# Designing a nanobody against a putative pre-16S rRNA nuclease

The target, a putative pre-16S rRNA nuclease from a Flavobacteriales bacterium: MGKILACDYGLRRIGIAITDELQMIASPLETVATNEIWEYLSRVIPAEQIEIVVVGEPKGLRGEATDATAAANNFAKRLPKRFDGVQVERVNEMFTSKMASRALVAGGAKKSQRQKKGEIDKISAAIILQDFLASRGSIF

The starting nanobody binder, numbered sequentially along its chain: EVQLVESGGGLVQAGGSLRLSCAASGSTSDVLMIGWYRQAPGKQRVVVASIFIDGILFYSNSVKGRFTISRDNAKNTVYLQMNSLKPEDTAVYYCWLTTYDRKLYWGQGTQVTVSS

A model of the two together, with the target as the first chain:
């Protein structure tokens, strides 16, 4: 069974989360510079046997489209053309950065690690991915 | 290291209720999310519900509105309140926990049997 990857797309950085082999549990994986994303995916998609990529739709604080929204839409359109056999799904992600920041604070981990910008991005991706998993319900 | 111990399973008639508990012990400061999955006889494992450490909740569609996940921070315990139980909810229920650095822990499971 393949894994599912989620991308919290940003103009400068993309947060990455991945499921376990049974597609039940999302974990933060990595934060990748946006200009390096295609090289990163060329390595990770085959290595992890990714069958689905979930791309969040970034929004402003009032739910409006931003420049990042259009870029994320283009990224999602290009994914299945670039990688045969990979399905792409979209999830609305209003306020996920604030949720990720709150989760880092609530967890009580070392503050220097949790306050780095890249940590928020990959936790946001994990929130996106877990929401996707829950919304699909039972796959089997 | 984190250890998870589930309890609260048992036999119940359809329409009844059970409350599962998952007690976490050990090094719990790096916890990101705690949740439940279940496995029915001869079936694959499926997601039930989860809670992020800050209180964000996720439910699978099959249990939404009937099951409630909650956390008691003082006791390092997560609960799954299961109401309006159906025979289809019969399964072994497992607690799981993830950390910010992608460590994953599982409990031993607790049997839930819903008779018609």
């Amino acid at each position: 069974m393949g894994k599912i990857l989620a991308c919290d797309y940003g103009l400068r950085r993309i947060g990455i989360a991945i499921t376990d082999e049974l597609q039940m549990i999302a974990s933060p994986l990595e934060t990748v510079a946006t200009n390096e994303i295609w090289e990163y995916l060329s390595r990770v998609i085959p290595a992890e046997q990714i069958e689905i990529v979930v791309v969040g739709e970034p929004k402003g604080l009032r739910g409006e489209a931003t420049d990042a929204t259009a870029a994320a839409n283009n990224f999602a359109k290009r994914l299945p053309k670039r990688f045969d056999g990979v399905q792409v799904e979209r999830v609305n992600e209003m306020f996920t950065s604030k949720m990720a920041s709150r989760a880092l604070v609530a967890g009580g981990a070392k503050k220097s690690q949790r306050q780095k910008k890249g940590e928020i991005d990959k936790i946001s991706a994990a929130i996106i991915l877990q929401d996707f998993l829950a919304s699909r319900g039972s796959i089997f | 290291e984190v250890q998870l111990v589930e309890s609260g399973g048992g036999l119940v008639q359809a329409g009844g209720s059970l409350r599962l508990s998952c007690a976490a012990s050990g090094s719990t400061s790096d916890v990101l999310m705690i949740g439940w999955y279940r496995q029915a006889p001869g079936k694959q494992r499926v997601v039930v519900a989860s809670i992020f450490i800050d209180g964000i909740l996720f439910y699978s569609n099959s249990v939404k509105g009937r099951f409630t996940i909650s956390r008691d921070n003082a006791k390092n315990t997560v609960y799954l309140q299961m109401n309006s139980l159906k025979p289809e909810d019969t399964a072994v229920y497992y607690c799981w926990l993830t950390t910010y650095d992608r460590k994953l822990y599982w409990g031993q499971g607790t049997q839930v049997t819903v008779s018609s």

All structures and binding effects here, however plausible, are computed rather than measured.

## The CDR2 and CDR3 surfaces

Do F52L and F58L together impair binding? Yes, predicted binding falls below that of the starting design. In the binder's CDR2, Leu52 still rests against target Ile127, while Leu58 keeps target Gln130 and Asp131 but no longer reaches Ile127. Binder Trp96 gains contact with target Gln130. Leucines may cover this helix less fully than aromatic rings, though neither substitution can be blamed alone.

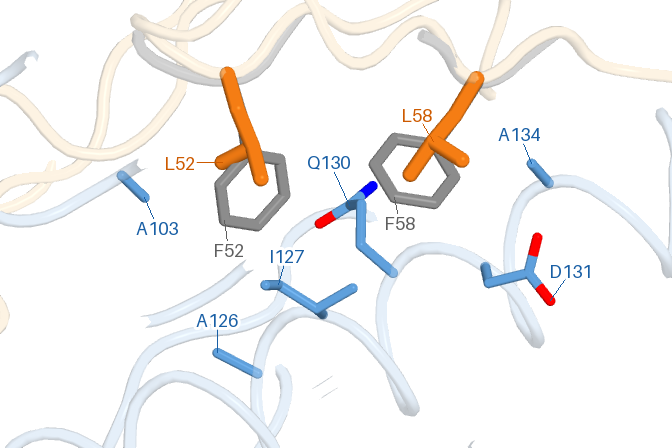
F52L and F58L near target Ile127, Gln130 and Asp131, with old side chains gray, new ones orange and target residues blue. These views use one predicted model apiece and draw its polar contacts as dashes; the description keeps to bonds found in a majority of the models.

Would R102M hurt the binder's grip? Yes, it is predicted to weaken it greatly. Arg102, in CDR3, lies against target Ser27 and Leu29, and with methionine the binder cannot be placed reliably. Methionine is also long and flexible, so arginine's charged, hydrogen-bonding tip may be what is missed.

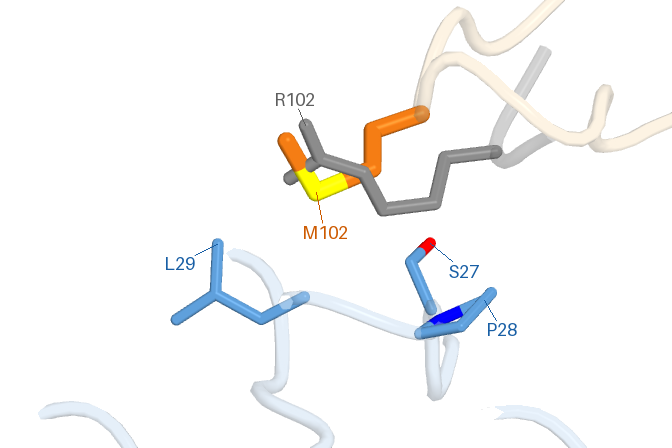
R102M beside target Ser27, Pro28 and Leu29.

What do I53V and F58I do to complex formation? They are predicted to favor it, and this mutant becomes the best design so far. In CDR2, position 53 trades target Ala103 and Gly107 for Ala106. Binder Ile58 keeps target Gln130 and Asp131 while giving up Ile127, so that contact appears dispensable. The smaller, branched side chains may fit the target helices more comfortably, but their separate effects are unknown.

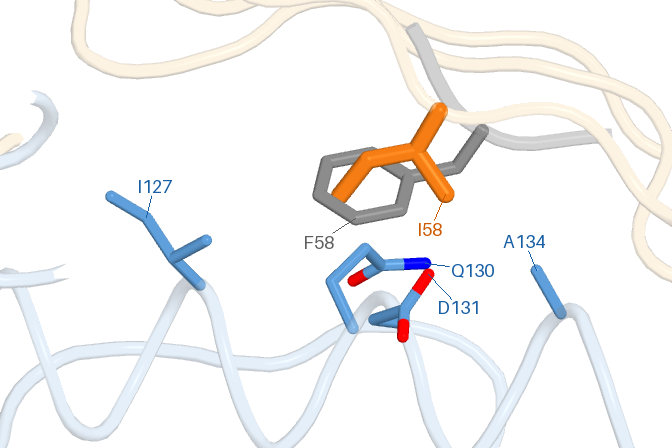
F58I near target Ile127, Gln130, Asp131 and Ala134.

Should you expect S50E and Y59D to leave binding intact, or change it? Expect a large change for the worse. Binder Ser50 and Tyr59, in CDR2, only graze target Gln130 and Ala134 respectively, yet the mutant has no dependable docked position. The new carboxylates may be repelled by target Asp131 or be costly to bury.

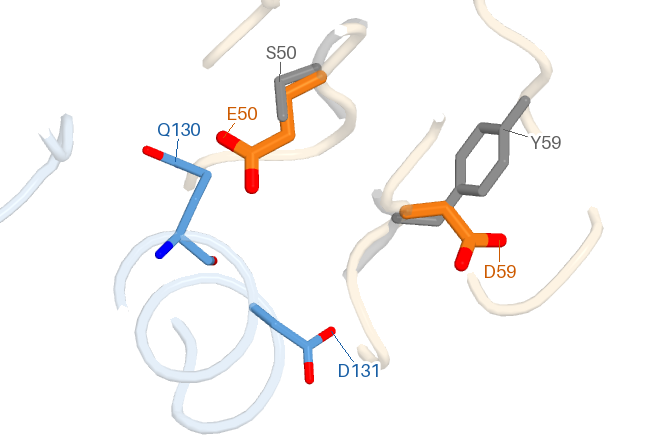
S50E and Y59D, laid onto the earlier design's pose, near target Gln130 and Asp131.

## Around the target strand and Ile123

Which way does affinity move with L32M and R102L? Sharply downward, in the prediction. In CDR1, Met32 meets target Pro28 as leucine does. In CDR3, Leu102 keeps target Ser27 and Pro28 but loses Leu29. Farther off, binder Gln44 and Arg45 let go of target Phe140 and Leu22. Given R102M, removing the arginine is the likelier cause.

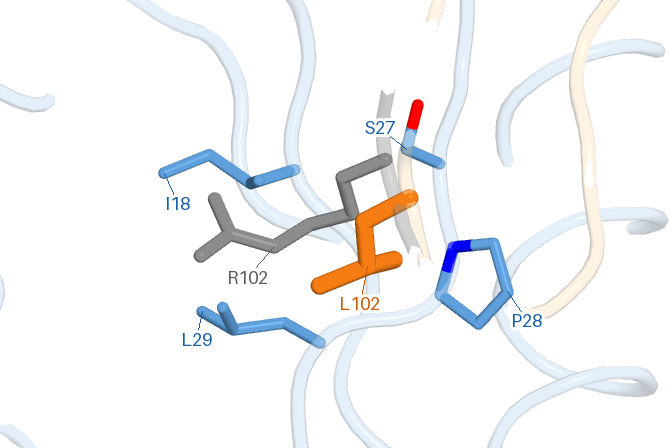
R102L among target Ile18, Ser27, Pro28 and Leu29.

Does L104D weaken binding? Yes, the computed loss is large. Binder Leu104, in CDR3, sits against target Ile25, and with aspartate no convincing complex emerges. A short, charged side chain is a poor partner for isoleucine, and nearby target Asp20 may add repulsion.

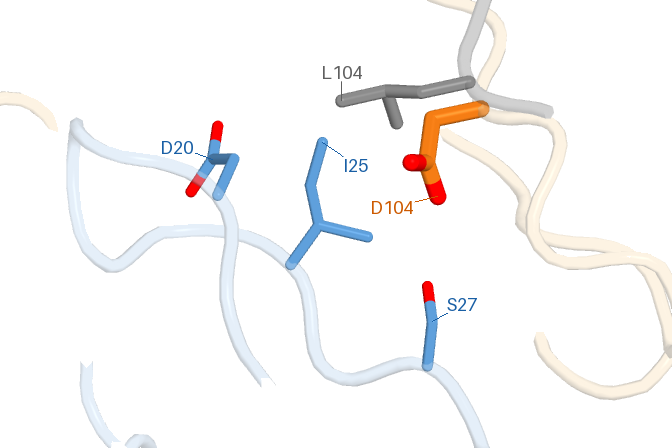
L104D near target Asp20, Ile25 and Ser27.

Does Y100V impair binding? Yes, modelled binding is weaker. Tyr100, in CDR3, hydrogen-bonds to the backbone of target Ala103 and leans on target Ile123, whereas valine makes no lasting contact. It has no hydroxyl and is probably too short to span the gap.

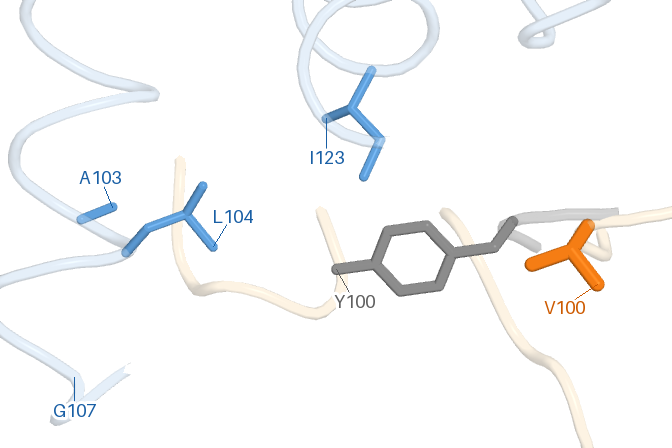
Y100V facing target Ala103, Leu104, Gly107 and Ile123.

Would Y59V with T98L hurt the binder's grip? No, the pair is predicted to improve it, and both substitutions join the best design so far. Binder Val59 only brushes target Ala134, as tyrosine does. In CDR3, position 98 moves its contact from target Ile25 to Ser27. Hydrogen bonds also appear between the backbones of binder Asn61 and target Ala134, and between binder Arg102 and target Ser27. The larger leucine may fill space along the strand, although the credit belongs to the pair.

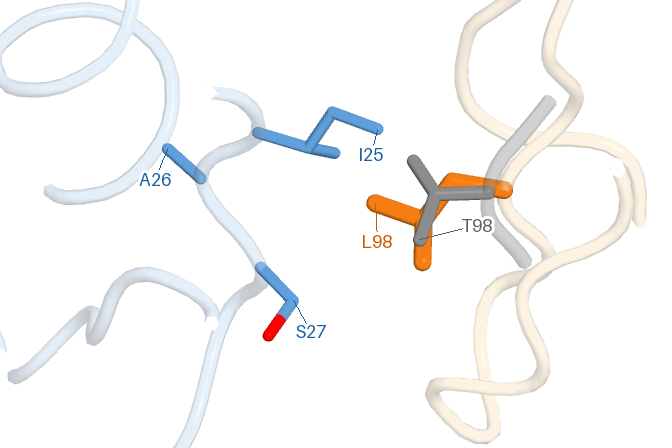
T98L beside target Ile25, Ala26 and Ser27.

How does complex formation fare with M33S and Y100D? It is predicted to be disfavored. In CDR1, Met33 lies against target Gln130, while Ser33 only skims target Ile25 and Ser27. Binder Asp100 loses tyrosine's hydrogen bond to target Ala103 and its packing with Leu104, Gly107 and Ile123. The binder docks differently, perhaps because both bulky supports are gone.

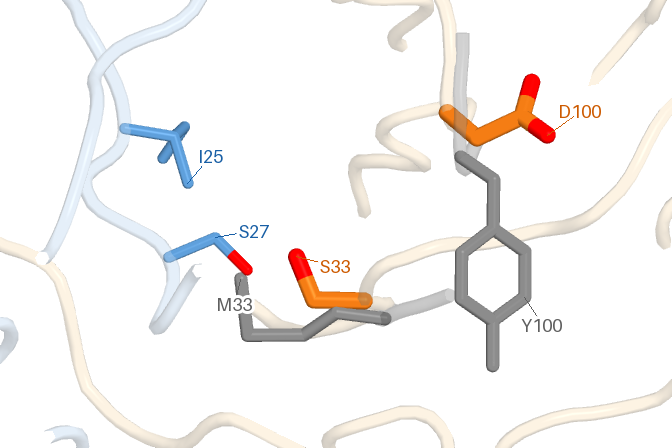
Y100D and M33S near target Ile25 and Ser27, with the old binder laid onto the new pose.

Should M33S with Y100L preserve binding, or change it? The expected change is for the worse. Binder Ser33 has no consistent partner, and Leu100 makes only glancing contact with target Leu104, Gln113 and Ile123. Binder Arg102 also loses its hydrogen bond to target Ser27 and its contact with Leu29. Hydrophobicity alone may not replace tyrosine's reach, though the accompanying M33S clouds that reading.

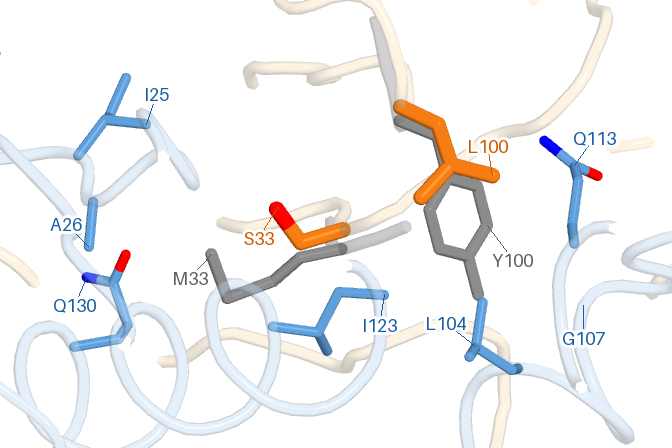
Y100L and M33S near target Ile25, Leu104, Gln113, Ile123 and Gln130.

## The binder loops across the helices and strand

In which direction do D54N and I58F move affinity? Predicted affinity goes down. In CDR2, Asp54 forms a salt bridge with target Arg102 and a hydrogen bond to the backbone of target Ala103. Neutral asparagine gives these up and touches target Leu104 instead. Binder Phe58 regains target Ile127, but binder Val53 and Ile56 lose target Ala106 and Met99. Asparagine may offer too little in exchange for the polar bonds, or the restored ring may fit poorly.

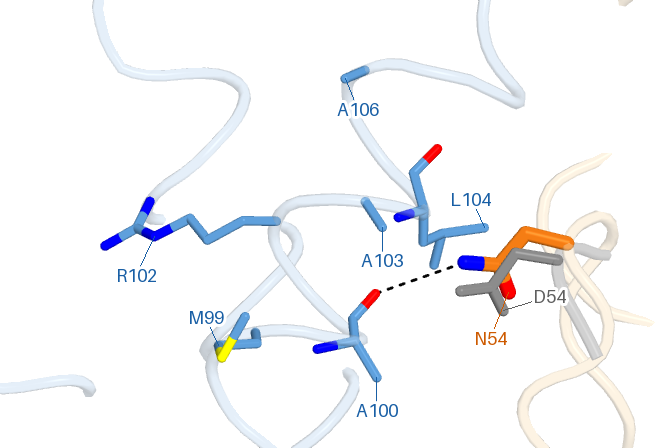
D54N beside target Arg102, Ala103 and Leu104.

Do R102H and L104W weaken binding? Yes, severely, according to the prediction. Binder Arg102 normally holds target Ser27 and Leu29, and binder Leu104 covers target Ile25, but this mutant finds no reliable binding position. Histidine may be too short, and tryptophan too bulky, for this stretch of the target.

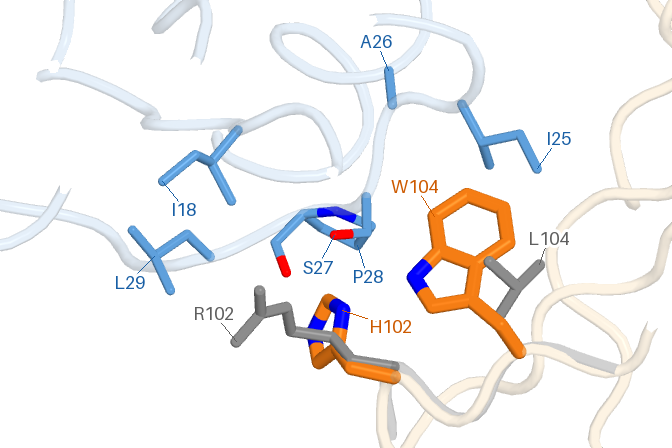
R102H and L104W, laid onto the earlier design's pose, near target Ile25, Ser27 and Leu29.

Does S29F impair binding? No, predicted binding is about the same, and the substitution is not carried forward. Ser29, in CDR1, has no stable target contact, and phenylalanine merely brushes target Gly107, Gly108 and Ala109. Binder Tyr100 gains a hydrogen bond to the backbone of target Leu104, without evident benefit. The new ring probably buries too little surface to matter.

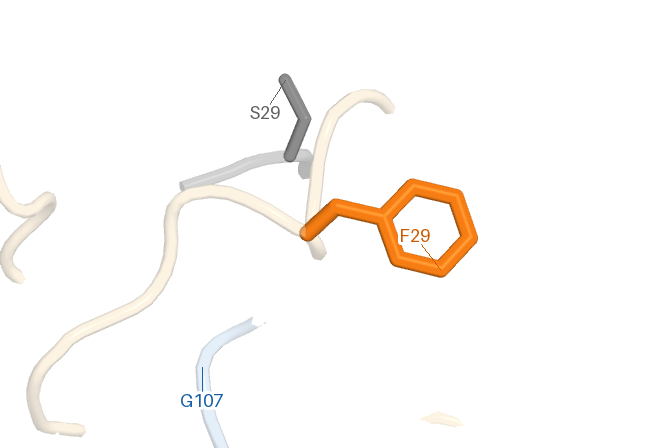
S29F near target Gly107.

Would W96F with L98V loosen the binder's grip? Yes, the modelled grip is much weaker. In CDR3, Phe96 still meets target Ile25, while position 98 switches from target Ser27 to Ile25. The binder shifts, and its Val47 loses target Ala134. Both side chains remain hydrophobic and in contact, so their lost volume may be the problem.

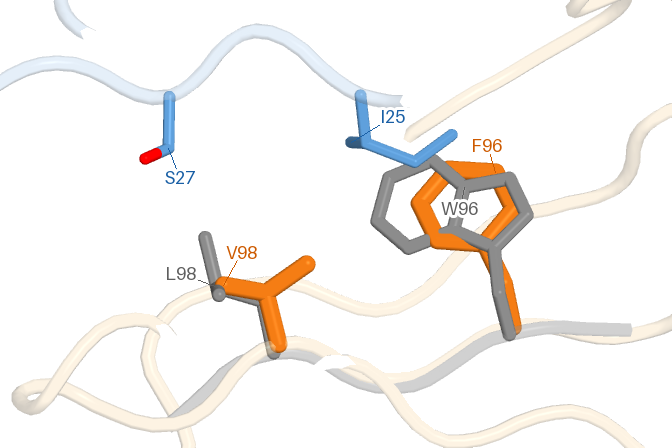
W96F and L98V near target Ile25 and Ser27, with the old binder laid onto the new pose.

What happens to complex formation with V53I and R102H? It is predicted to be strongly disfavored. Binder Val53 touches target Ala106 and Gly107, whereas isoleucine finds no steady partner. Binder His102 keeps the hydrogen bond to target Ser27 but not arginine's packing with Ser27 and Leu29. The binder moves, and its Asp54 loses contacts with target Arg102 and Ala103. A hydrogen bond alone may not replace the arginine, though V53I could share the blame.

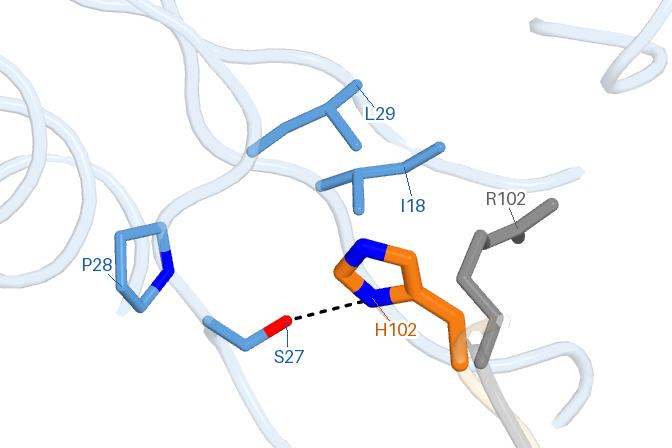
R102H near target Ser27, Pro28 and Leu29, with the old binder laid onto the new pose.

Should you expect D54F to leave binding intact, or change it? Expect a change for the better, making this mutant the best design so far. The aspartate's salt bridge to target Arg102 and hydrogen bond to Ala103 give way to a ring nestled among target Leu104, Val105, Ile123 and Ile127. Neighboring binder Ile56 exchanges target Met99 for Ser101, Leu104 and Ile127. Binder Val53 loses target Ala106, and binder Tyr100 loses its bond to target Ala103. Burying this hydrophobic patch apparently outweighs those losses.

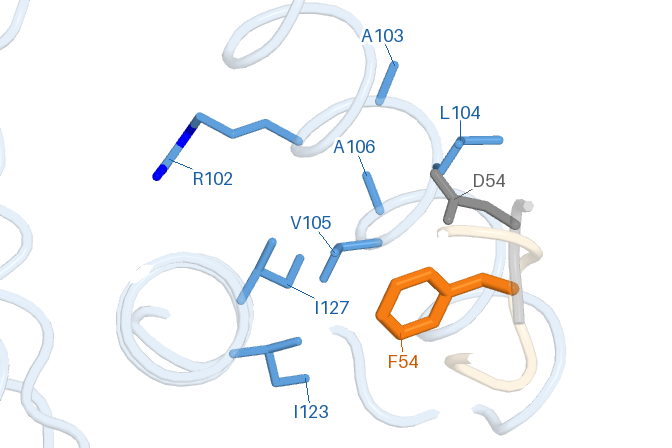
D54F among target Arg102, Leu104, Val105, Ile123 and Ile127.

Which way does affinity go with D30F and L104S? Computed affinity drops steeply. In CDR1, Asp30 forms a salt bridge with target Arg114, while phenylalanine makes no persistent contact. In CDR3, Ser104 scarcely reaches target Ile25, which leucine covers. The binder shifts, and although its Tyr37 gains contacts with target Met24 and Ile25, its Phe54 loses target Ile123. Losing the leucine is a plausible cause, as with L104D, but the broken salt bridge may also count.

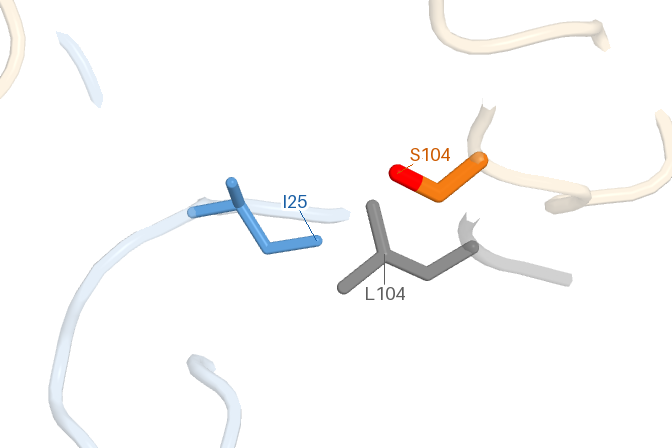
L104S beside target Ile25.

## The whole interface

The best design overall is the D54F mutant, which also carries I53V, F58I, Y59V and T98L. It is predicted to bind far better than the starting nanobody, with a confidently modelled interface.

Its sequence: EVQLVESGGGLVQAGGSLRLSCAASGSTSDVLMIGWYRQAPGKQRVVVASIFVFGILIVSNSVKGRFTISRDNAKNTVYLQMNSLKPEDTAVYYCWLLTYDRKLYWGQGTQVTVSS

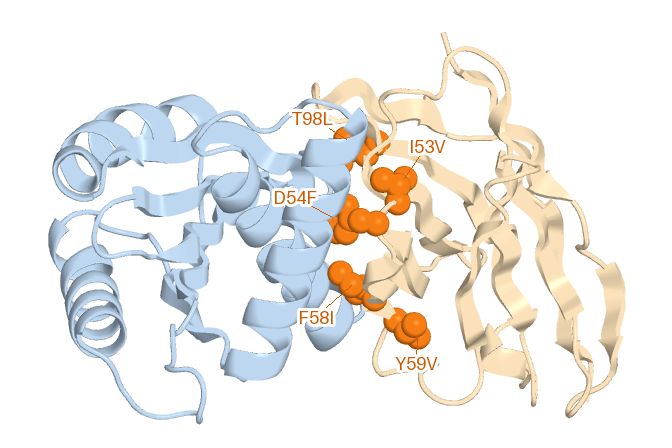
The final complex, with the target pale blue, the binder pale orange and the side chains that differ from the start as orange spheres.

On the target's helices, the predictions favor hydrophobic cover from CDR2. The clearest case is an aromatic ring at binder position 54, facing target Leu104, Val105, Ile123 and Ile127 alongside binder Phe52 and Ile56. Compact, branched residues suit binder positions 53, 58 and 59, though that evidence comes only from paired substitutions.

Along target Ile25 to Leu29, the predictions favor substantial nonpolar side chains in CDR3, namely Trp96, Leu98 and Leu104, together with the long, charged Arg102. Every mutant that replaces this arginine fares far worse. Binder position 100 appears to need the reach of tyrosine toward target Ile123. Binder Met33 and Asp30 also seem worth keeping, although neither is tested alone.

The predictions argue against shrinking the CDR3 contact residues, putting small polar side chains opposite target Ile25, and adding acids together at binder positions 50 and 59. Extra hydrophobic bulk is favored where it has a nonpolar patch to cover, as at binder position 54, and brings no clear predicted gain at the rim, as at position 29.